# Side-chain requirements of a nanobody directed against a bacterial toxin

The toxin surface covered by the nanobody is built from β-strands and their neighboring loops. The strands carry aliphatic and aromatic side chains interspersed with polar ones, whereas the loops are mostly polar or charged.

Bacterial toxin sequence: MIVWDEKKNIKLKLERNISFETVSDIILNKQYLDILDNPSRADQNLFVIEVNKYIYAVPFIIDKESNIVLKTIFPSRKLNKKYGGKND

Starting nanobody (VHH) sequence: QVQLQESGGGLVQAGGSLRLSCATSTHKLRLYSMAWFRQAPGKEREFVAVLLWSTGNTDYANSVKNRFTISRDNAKNTVYLQMNSLKPEDTAVYYCAAELLGGLSSRPSDYDNWGQGTQVTVSS

Computed backbone of the complex, before any changes:
Amino acid sequence: MIVWDEKKNIKLKLERNISFETVSDIILNKQYLDILDNPSRADQNLFVIEVNKYIYAVPFIIDKESNIVLKTIFPSRKLNKKYGGKND
Amino acid sequence: QVQLQESGGGLVQAGGSLRLSCATSTHKLRLYSMAWFRQAPGKEREFVAVLLWSTGNTDYANSVKNRFTISRDNAKNTVYLQMNSLKPEDTAVYYCAAELLGGLSSRPSDYDNWGQGTQVTVSS
């Protein structure tokens, strides 16, 4: 199961024009580019995804019920340099 | 991509026990479900047991319930299959398998990574 905080999702839609629904669809179809460790948060990993030719990081955890809990979505210039162009 | 290596197979008399090990090449096992499957000659690959690393939750095929136990060792990045009260019908090649972001699936097609297998032979 993929889950998220709906208040956070509303902020993402308004402020960044991106949603957990879009990210969830990409994850379920295994269309993410990579899964990275989060060096600052050992309990979190990052999905690397492409939306509209730009690369986003999506921090997540696995909860006690084995749900993938999405935390946020942020654009990343660093990851775009590393992963950008690989899908062309 | 995780590399999997099974060990611990061999010949054992009916009623005996064996413990299989599956060594893994990754520190990210909390993102994985780990499973054991087996295949006898001329048969399809059959589900044995699955463990979800993050929670420790498990599931078993009905044919092995109460005889086999899947377990993990976090320090060694290793999955085990303890097999007790072995029967001749348990004779097979046993495979370790892994699924990234997986559940407690019994379907071989859901697993992305497979070991080479280890032979278990149970004599009468």
């Amino acid at each position: 199961m993929i889950v998220w905080d709906e208040k956070k999702n509303i902020k993402l839609k308004l402020e960044r024009n991106i949603s957990f629904e879009t990210v969830s669809d990409i994850i379920l179809n295994k269309q993410y580019l990579d899964i990275l460790d989060n060096p600052s948060r050992a309990d979190q990993n990052l999905f690397v995804i492409e939306v509209n030719k730009y690369i986003y990081a999506v921090p997540f955890i696995i909860d006690k019920e084995s749900n993938i809990v999405l935390k946020t979505i942020f654009p990343s210039r660093k990851l775009n340099k590393k992963y950008g162009g690989k899908n062309d | 991509q995780v590399q999997l290596q099974e060990s611990g197979g061999g010949l054992v008399q009916a009623g005996g026990s064996l413990r299989l090990s599956c060594a893994t090449s990754t520190h990210k096992l909390r993102l994985y479900s780990m499973a054991w499957f087996r295949q006898a000659p001329g048969k399809e690959r059959e589900f044995v047991a699955v463990l979800l690393w993050s929670t420790g939750n498990t599931d078993y095929a009905n044919s092995v319930k109460n005889r086999f136990t899947i377990s993990r060792d976090n320090a060694k990045n290793t999955v085990y299959l303890q097999m007790n009260s072995l029967k001749p019908e348990d004779t097979a090649v046993y495979y370790c398998a892994a699924e990234l972001l997986g559940g407690l699936s019994s379907r071989p097609s859901d697993y992305d990574n497979w070991g080479q297998g280890t032979q278990v032979t149970v004599s009468s």

All structures and binding effects described here are computed and would need to be confirmed by experiment. Residues are numbered sequentially along each chain, without an antibody numbering scheme. Each variant mutates the current lead, the best nanobody so far, and is compared with it. The first lead is the starting design, which has no reliably predicted position on the toxin.

1. L101Y, in CDR3, is disfavored by the calculation. Tyrosine replaces an aliphatic side chain with a hydroxyl-bearing ring, but neither design can be placed with confidence, so contacts cannot explain the difference.

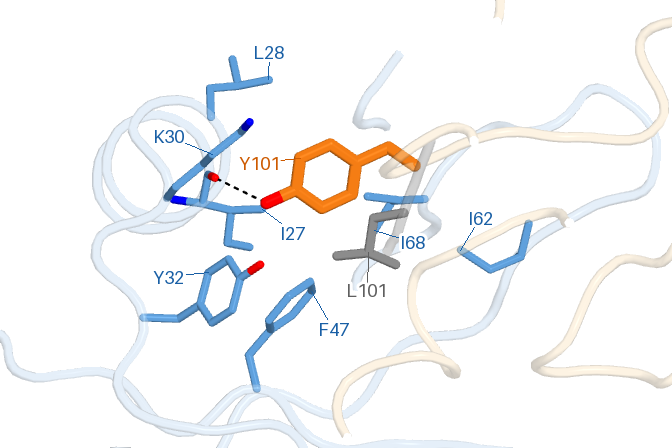
L101Y with toxin Y32, F47 and I68, showing the old side chain in gray, the new one in orange and toxin residues in blue. These views use one predicted model apiece and draw its polar contacts as dashes; only those that persist from model to model count as bonds in the text.

2. Computed binding goes down with T55L in CDR2 and L101V in CDR3. One mutation removes a hydroxyl and the other shortens a hydrophobic side chain. The binding mode stays uncertain, and their effects cannot be separated.

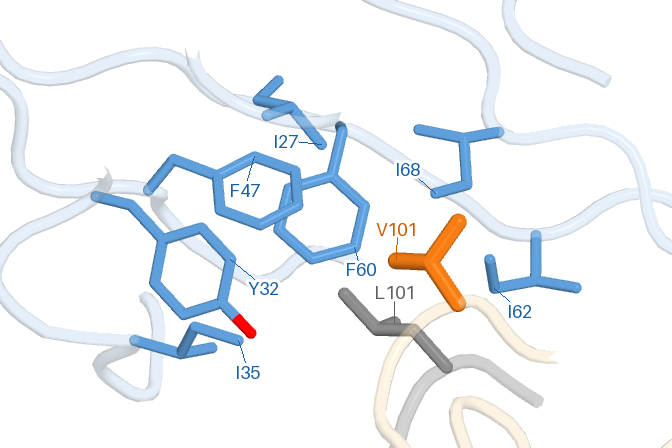
L101V with toxin I35, F47, F60 and I68.

3. The CDR1 variant R30E/L31K is expected to be a weaker binder. It reverses one charge and introduces another in place of leucine, again without a dependable model of the interface. The starting design remains the current lead.

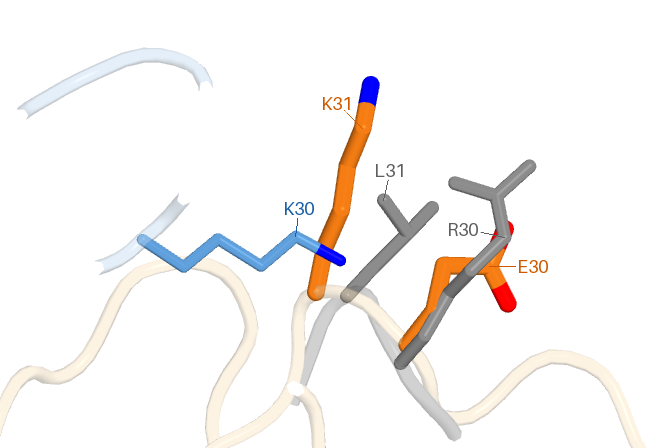
R30E and L31K with toxin K30, the old nanobody superposed on the new pose.

4. Combining S54I in CDR2 with Y111F in CDR3 is predicted to destabilize the complex. Both mutations remove a hydroxyl and increase hydrophobicity, but with no settled orientation the cause remains open.

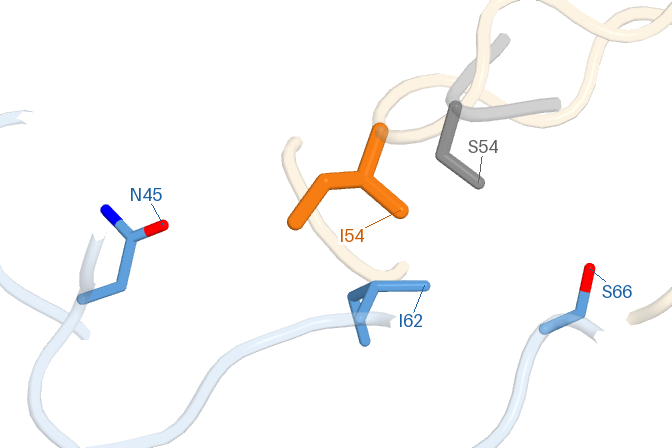
S54I with toxin N45, I62 and S66.

5. K28M in CDR1 together with T55N in CDR2 is favored, and the variant becomes the current lead. A well-defined complex now emerges: binder M28 lies against toxin I35, L36 and D37, while binder N55 hydrogen-bonds to toxin S66. Flexible, uncharged methionine plausibly suits this partly hydrophobic strand, and the asparagine amide suits a serine partner, although neither mutation can be credited alone.

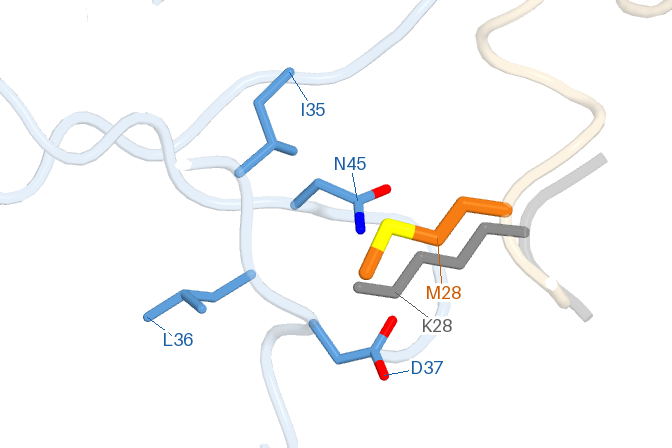
K28M with toxin I35, L36 and D37.

6. With N55G and the CDR3 mutation D110S, computed binding goes down. In the current lead, N55 bonds to toxin S66, whereas D110 only grazes toxin K30. The variant loses its defined placement, perhaps because glycine lacks the amide, though D110S may contribute.

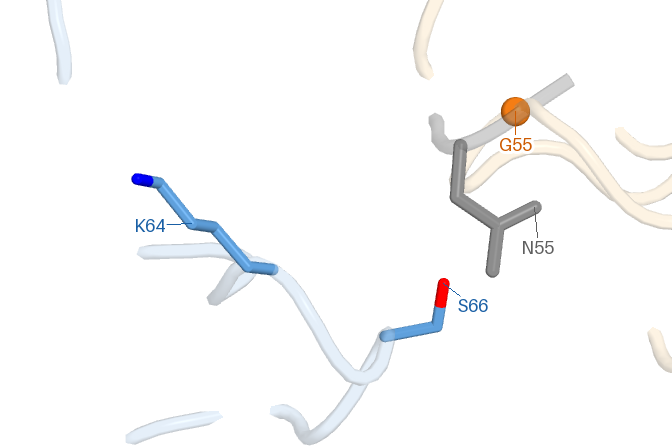
N55G with toxin K64 and S66, the variant superposed on the earlier design's pose.

7. L101F is predicted to stabilize the complex and is carried forward. Leucine rests on toxin Y32, F47 and I68; phenylalanine gives up Y32, keeps F47 and I68, and reaches I35, F60 and I62. The larger ring appears to fill this hydrophobic patch better, enough to outweigh losing the hydrogen bond from binder N55 to toxin S66 and the salt bridge from binder E99 to toxin K30.

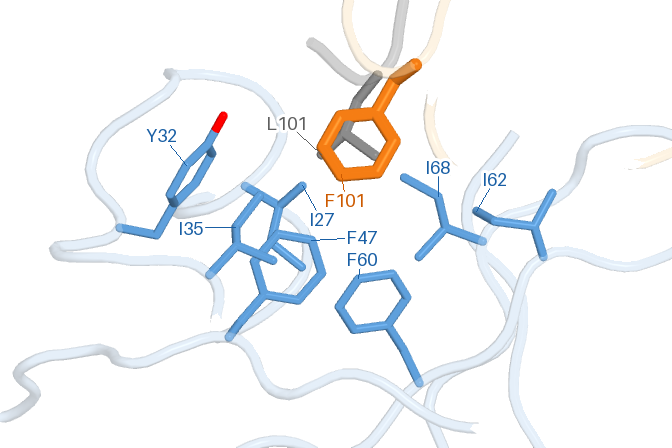
L101F with toxin I35, F47, F60, I62 and I68.

8. The calculation strongly disfavors M28K/R30S. The restored lysine still lies along toxin I35 and L36 and forms a salt bridge with D37. Serine loses the arginine's hydrogen bond to toxin N45 and merely brushes toxin I62. A new ion pair thus guarantees no gain, possibly because desolvating a charge beside hydrophobic residues is costly, but the two mutations are not separated here.

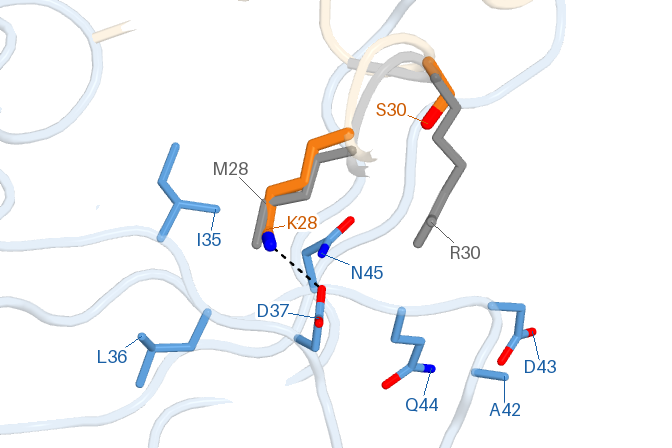
M28K and R30S with toxin I35, L36, D37 and N45.

9. S54E is expected to give a much weaker binder. Serine sits at the margin of contact with toxin I62, D63 and S66, and with glutamate the complex is no longer reliably modelled. The longer, acidic side chain may crowd this spot or be repelled by D63.

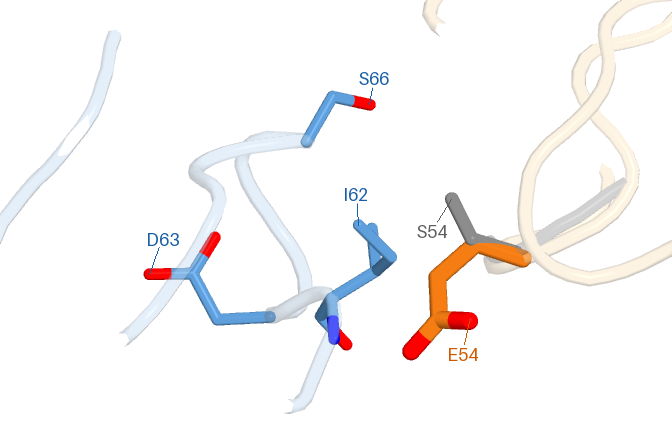
S54E with toxin I62, D63 and S66, the variant superposed on the earlier design's pose.

10. Computed binding goes up sharply with W53Y/S54G, and both CDR2 mutations enter the current lead. Tryptophan has no persistent partner, whereas tyrosine lies against toxin I62 and S66 and forms hydrogen bonds with S66 that involve the backbone of each residue. Glycine, like serine, makes only marginal contact. Elsewhere, binder N55 regains hydrogen bonding to toxin S66 and binder E99 its salt bridge to toxin K30, while binder F101 no longer rests on toxin I62. A smaller ring beside a flexible glycine may let CDR2 settle against the strand, but the gain belongs to the pair.

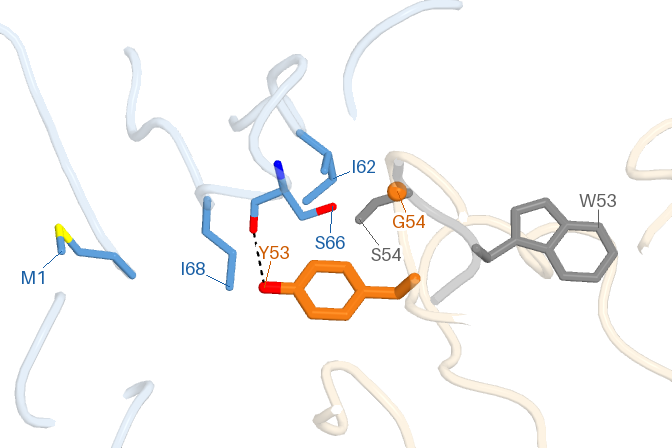
W53Y and S54G with toxin I62 and S66, the old nanobody superposed on the new pose.

11. The reversion F101L is predicted to destabilize the complex. Leucine retains toxin F47 and I68 but loses I35 and F60. This agrees with variant 7 in a different CDR2 background and suggests that the ring's broader coverage matters.

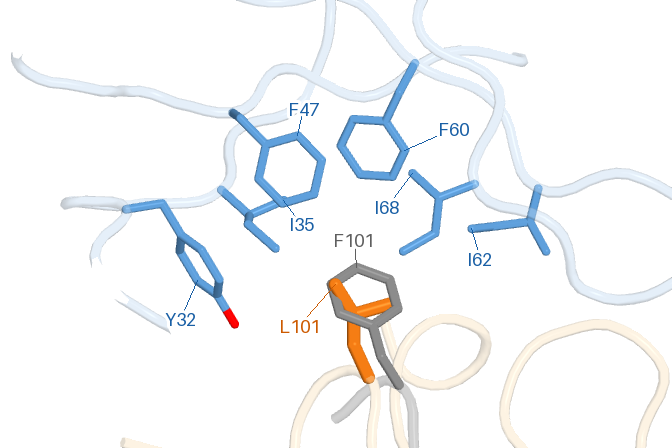
F101L with toxin I35, F47, F60 and I68.

12. R30N with the CDR2 mutation N57K leaves computed binding essentially unchanged, and the current lead is kept. The hydrogen bond from binder R30 to toxin N45 disappears, and position 57 has no lasting contact before or after. That bond therefore seems dispensable, unless N57K compensates indirectly.

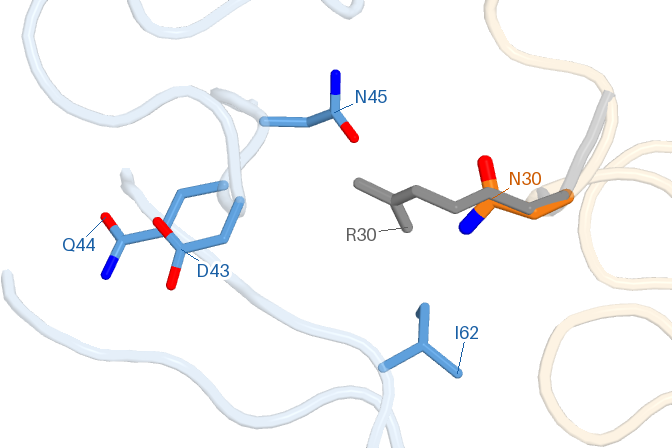
R30N with toxin D43, Q44 and N45.

13. G54W/F101M is strongly disfavored. It inserts the bulkiest side chain where glycine skirts toxin I62 and S66, and replaces the ring on the hydrophobic patch with a flexible thioether. No trustworthy placement remains; crowding in CDR2, poorer CDR3 packing or both could be responsible.

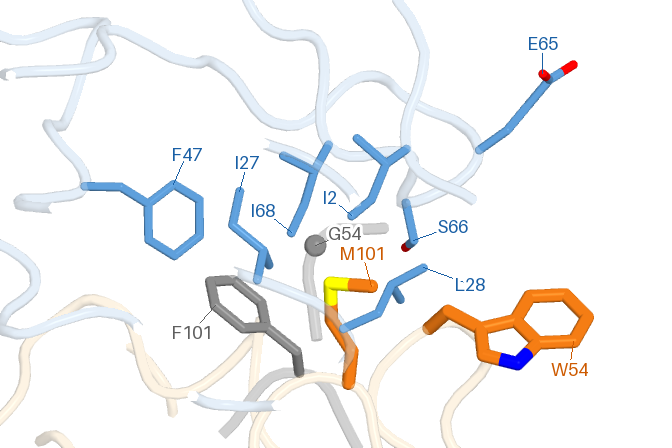
G54W and F101M with toxin F47, S66 and I68.

14. Computed binding falls steeply with F101N. The ring that covers toxin I35, F47, F60 and I68 gives way to a small polar amide, and the binding mode becomes uncertain. Asparagine is probably both too short and too hydrophilic for this patch.

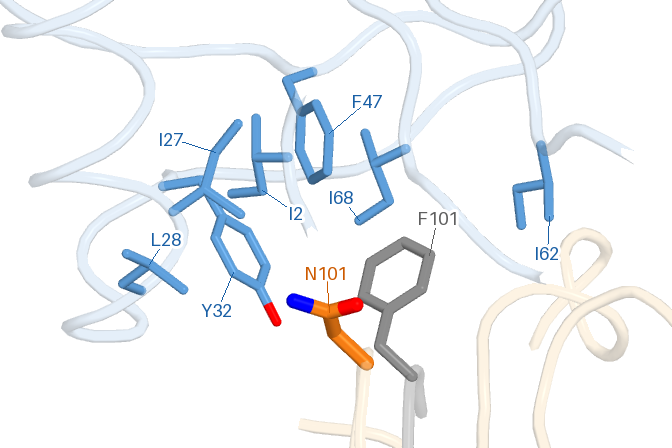
F101N with toxin Y32, F47, I62 and I68.

15. The CDR1 variant H27R/M28F is expected to be a weaker binder. Histidine both hydrogen-bonds to toxin D37 and rests against it, while arginine offers a salt bridge instead. Phenylalanine touches the same toxin residues as methionine, and binder R30 loses its bond to toxin N45. The larger side chains may fit less well, although the contacts give no clear cause. As in variant 8, an ion pair with D37 accompanies a predicted loss.

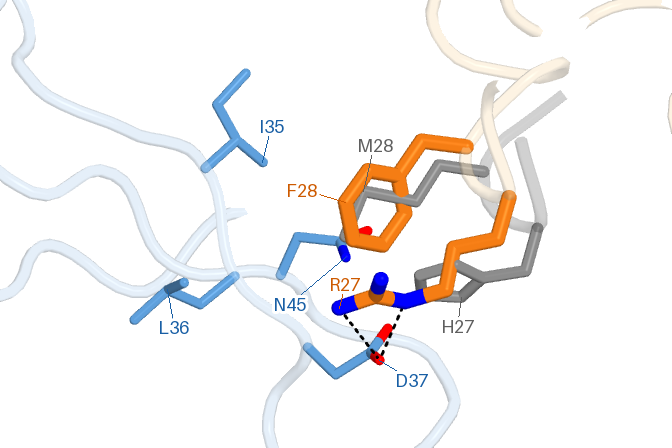
H27R and M28F with toxin I35, L36, D37 and N45.

16. N55Q/F101H is predicted to destabilize the complex greatly. In the current lead, N55 hydrogen-bonds to toxin S66 and the backbone of toxin K64, and F101 covers the hydrophobic patch; the variant cannot be positioned reliably. Glutamine may be too long for those bonds, and histidine, though aromatic, is smaller and more polar than phenylalanine. Either could account for the loss.

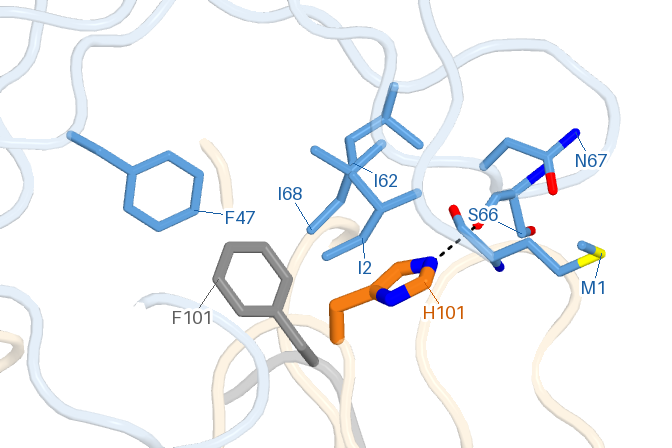
F101H with toxin F47, I62 and I68.

The best design overall is variant 10, which carries K28M, W53Y, S54G, T55N and L101F. It is expected to be a much stronger binder than the starting nanobody, and its interface is modelled with confidence.

Final nanobody sequence: QVQLQESGGGLVQAGGSLRLSCATSTHMLRLYSMAWFRQAPGKEREFVAVLLYGNGNTDYANSVKNRFTISRDNAKNTVYLQMNSLKPEDTAVYYCAAELFGGLSSRPSDYDNWGQGTQVTVSS

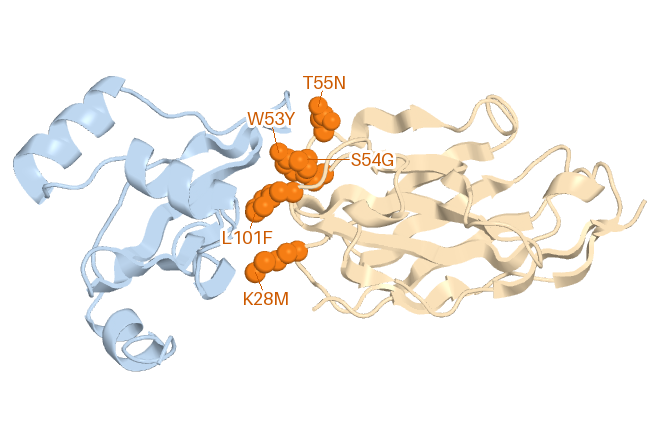
The final complex, with the toxin in pale blue, the nanobody in pale orange and side chains that differ from the start as orange spheres.

Against this toxin, the predictions favor a hydrophobic center supported by polar contacts. The clearest preference is for phenylalanine at binder position 101, over toxin I35, F47, F60 and I68. Leucine and especially asparagine fare worse there, and tyrosine falls below leucine in the starting background, so a ring alone seems insufficient. Binder L100, on toxin Y32 and I35, and binder L31, on toxin F60 and I62, extend the nonpolar contact, while binder E99 pairs with toxin K30.

In CDR2, the favored combination is Y53, G54 and N55, which places a tyrosine ring and a short amide around toxin S66 with a minimal residue between them. In CDR1, it is H27 and M28 along the toxin strand from I35 to D37, with R30 apparently more tolerant of change. These preferences rest mostly on paired mutations and are less certain individually. The predictions argue against smaller or more polar residues at binder position 101, acidic or bulky ones at 54, and exchanging the CDR1 side chains for a salt bridge to toxin D37.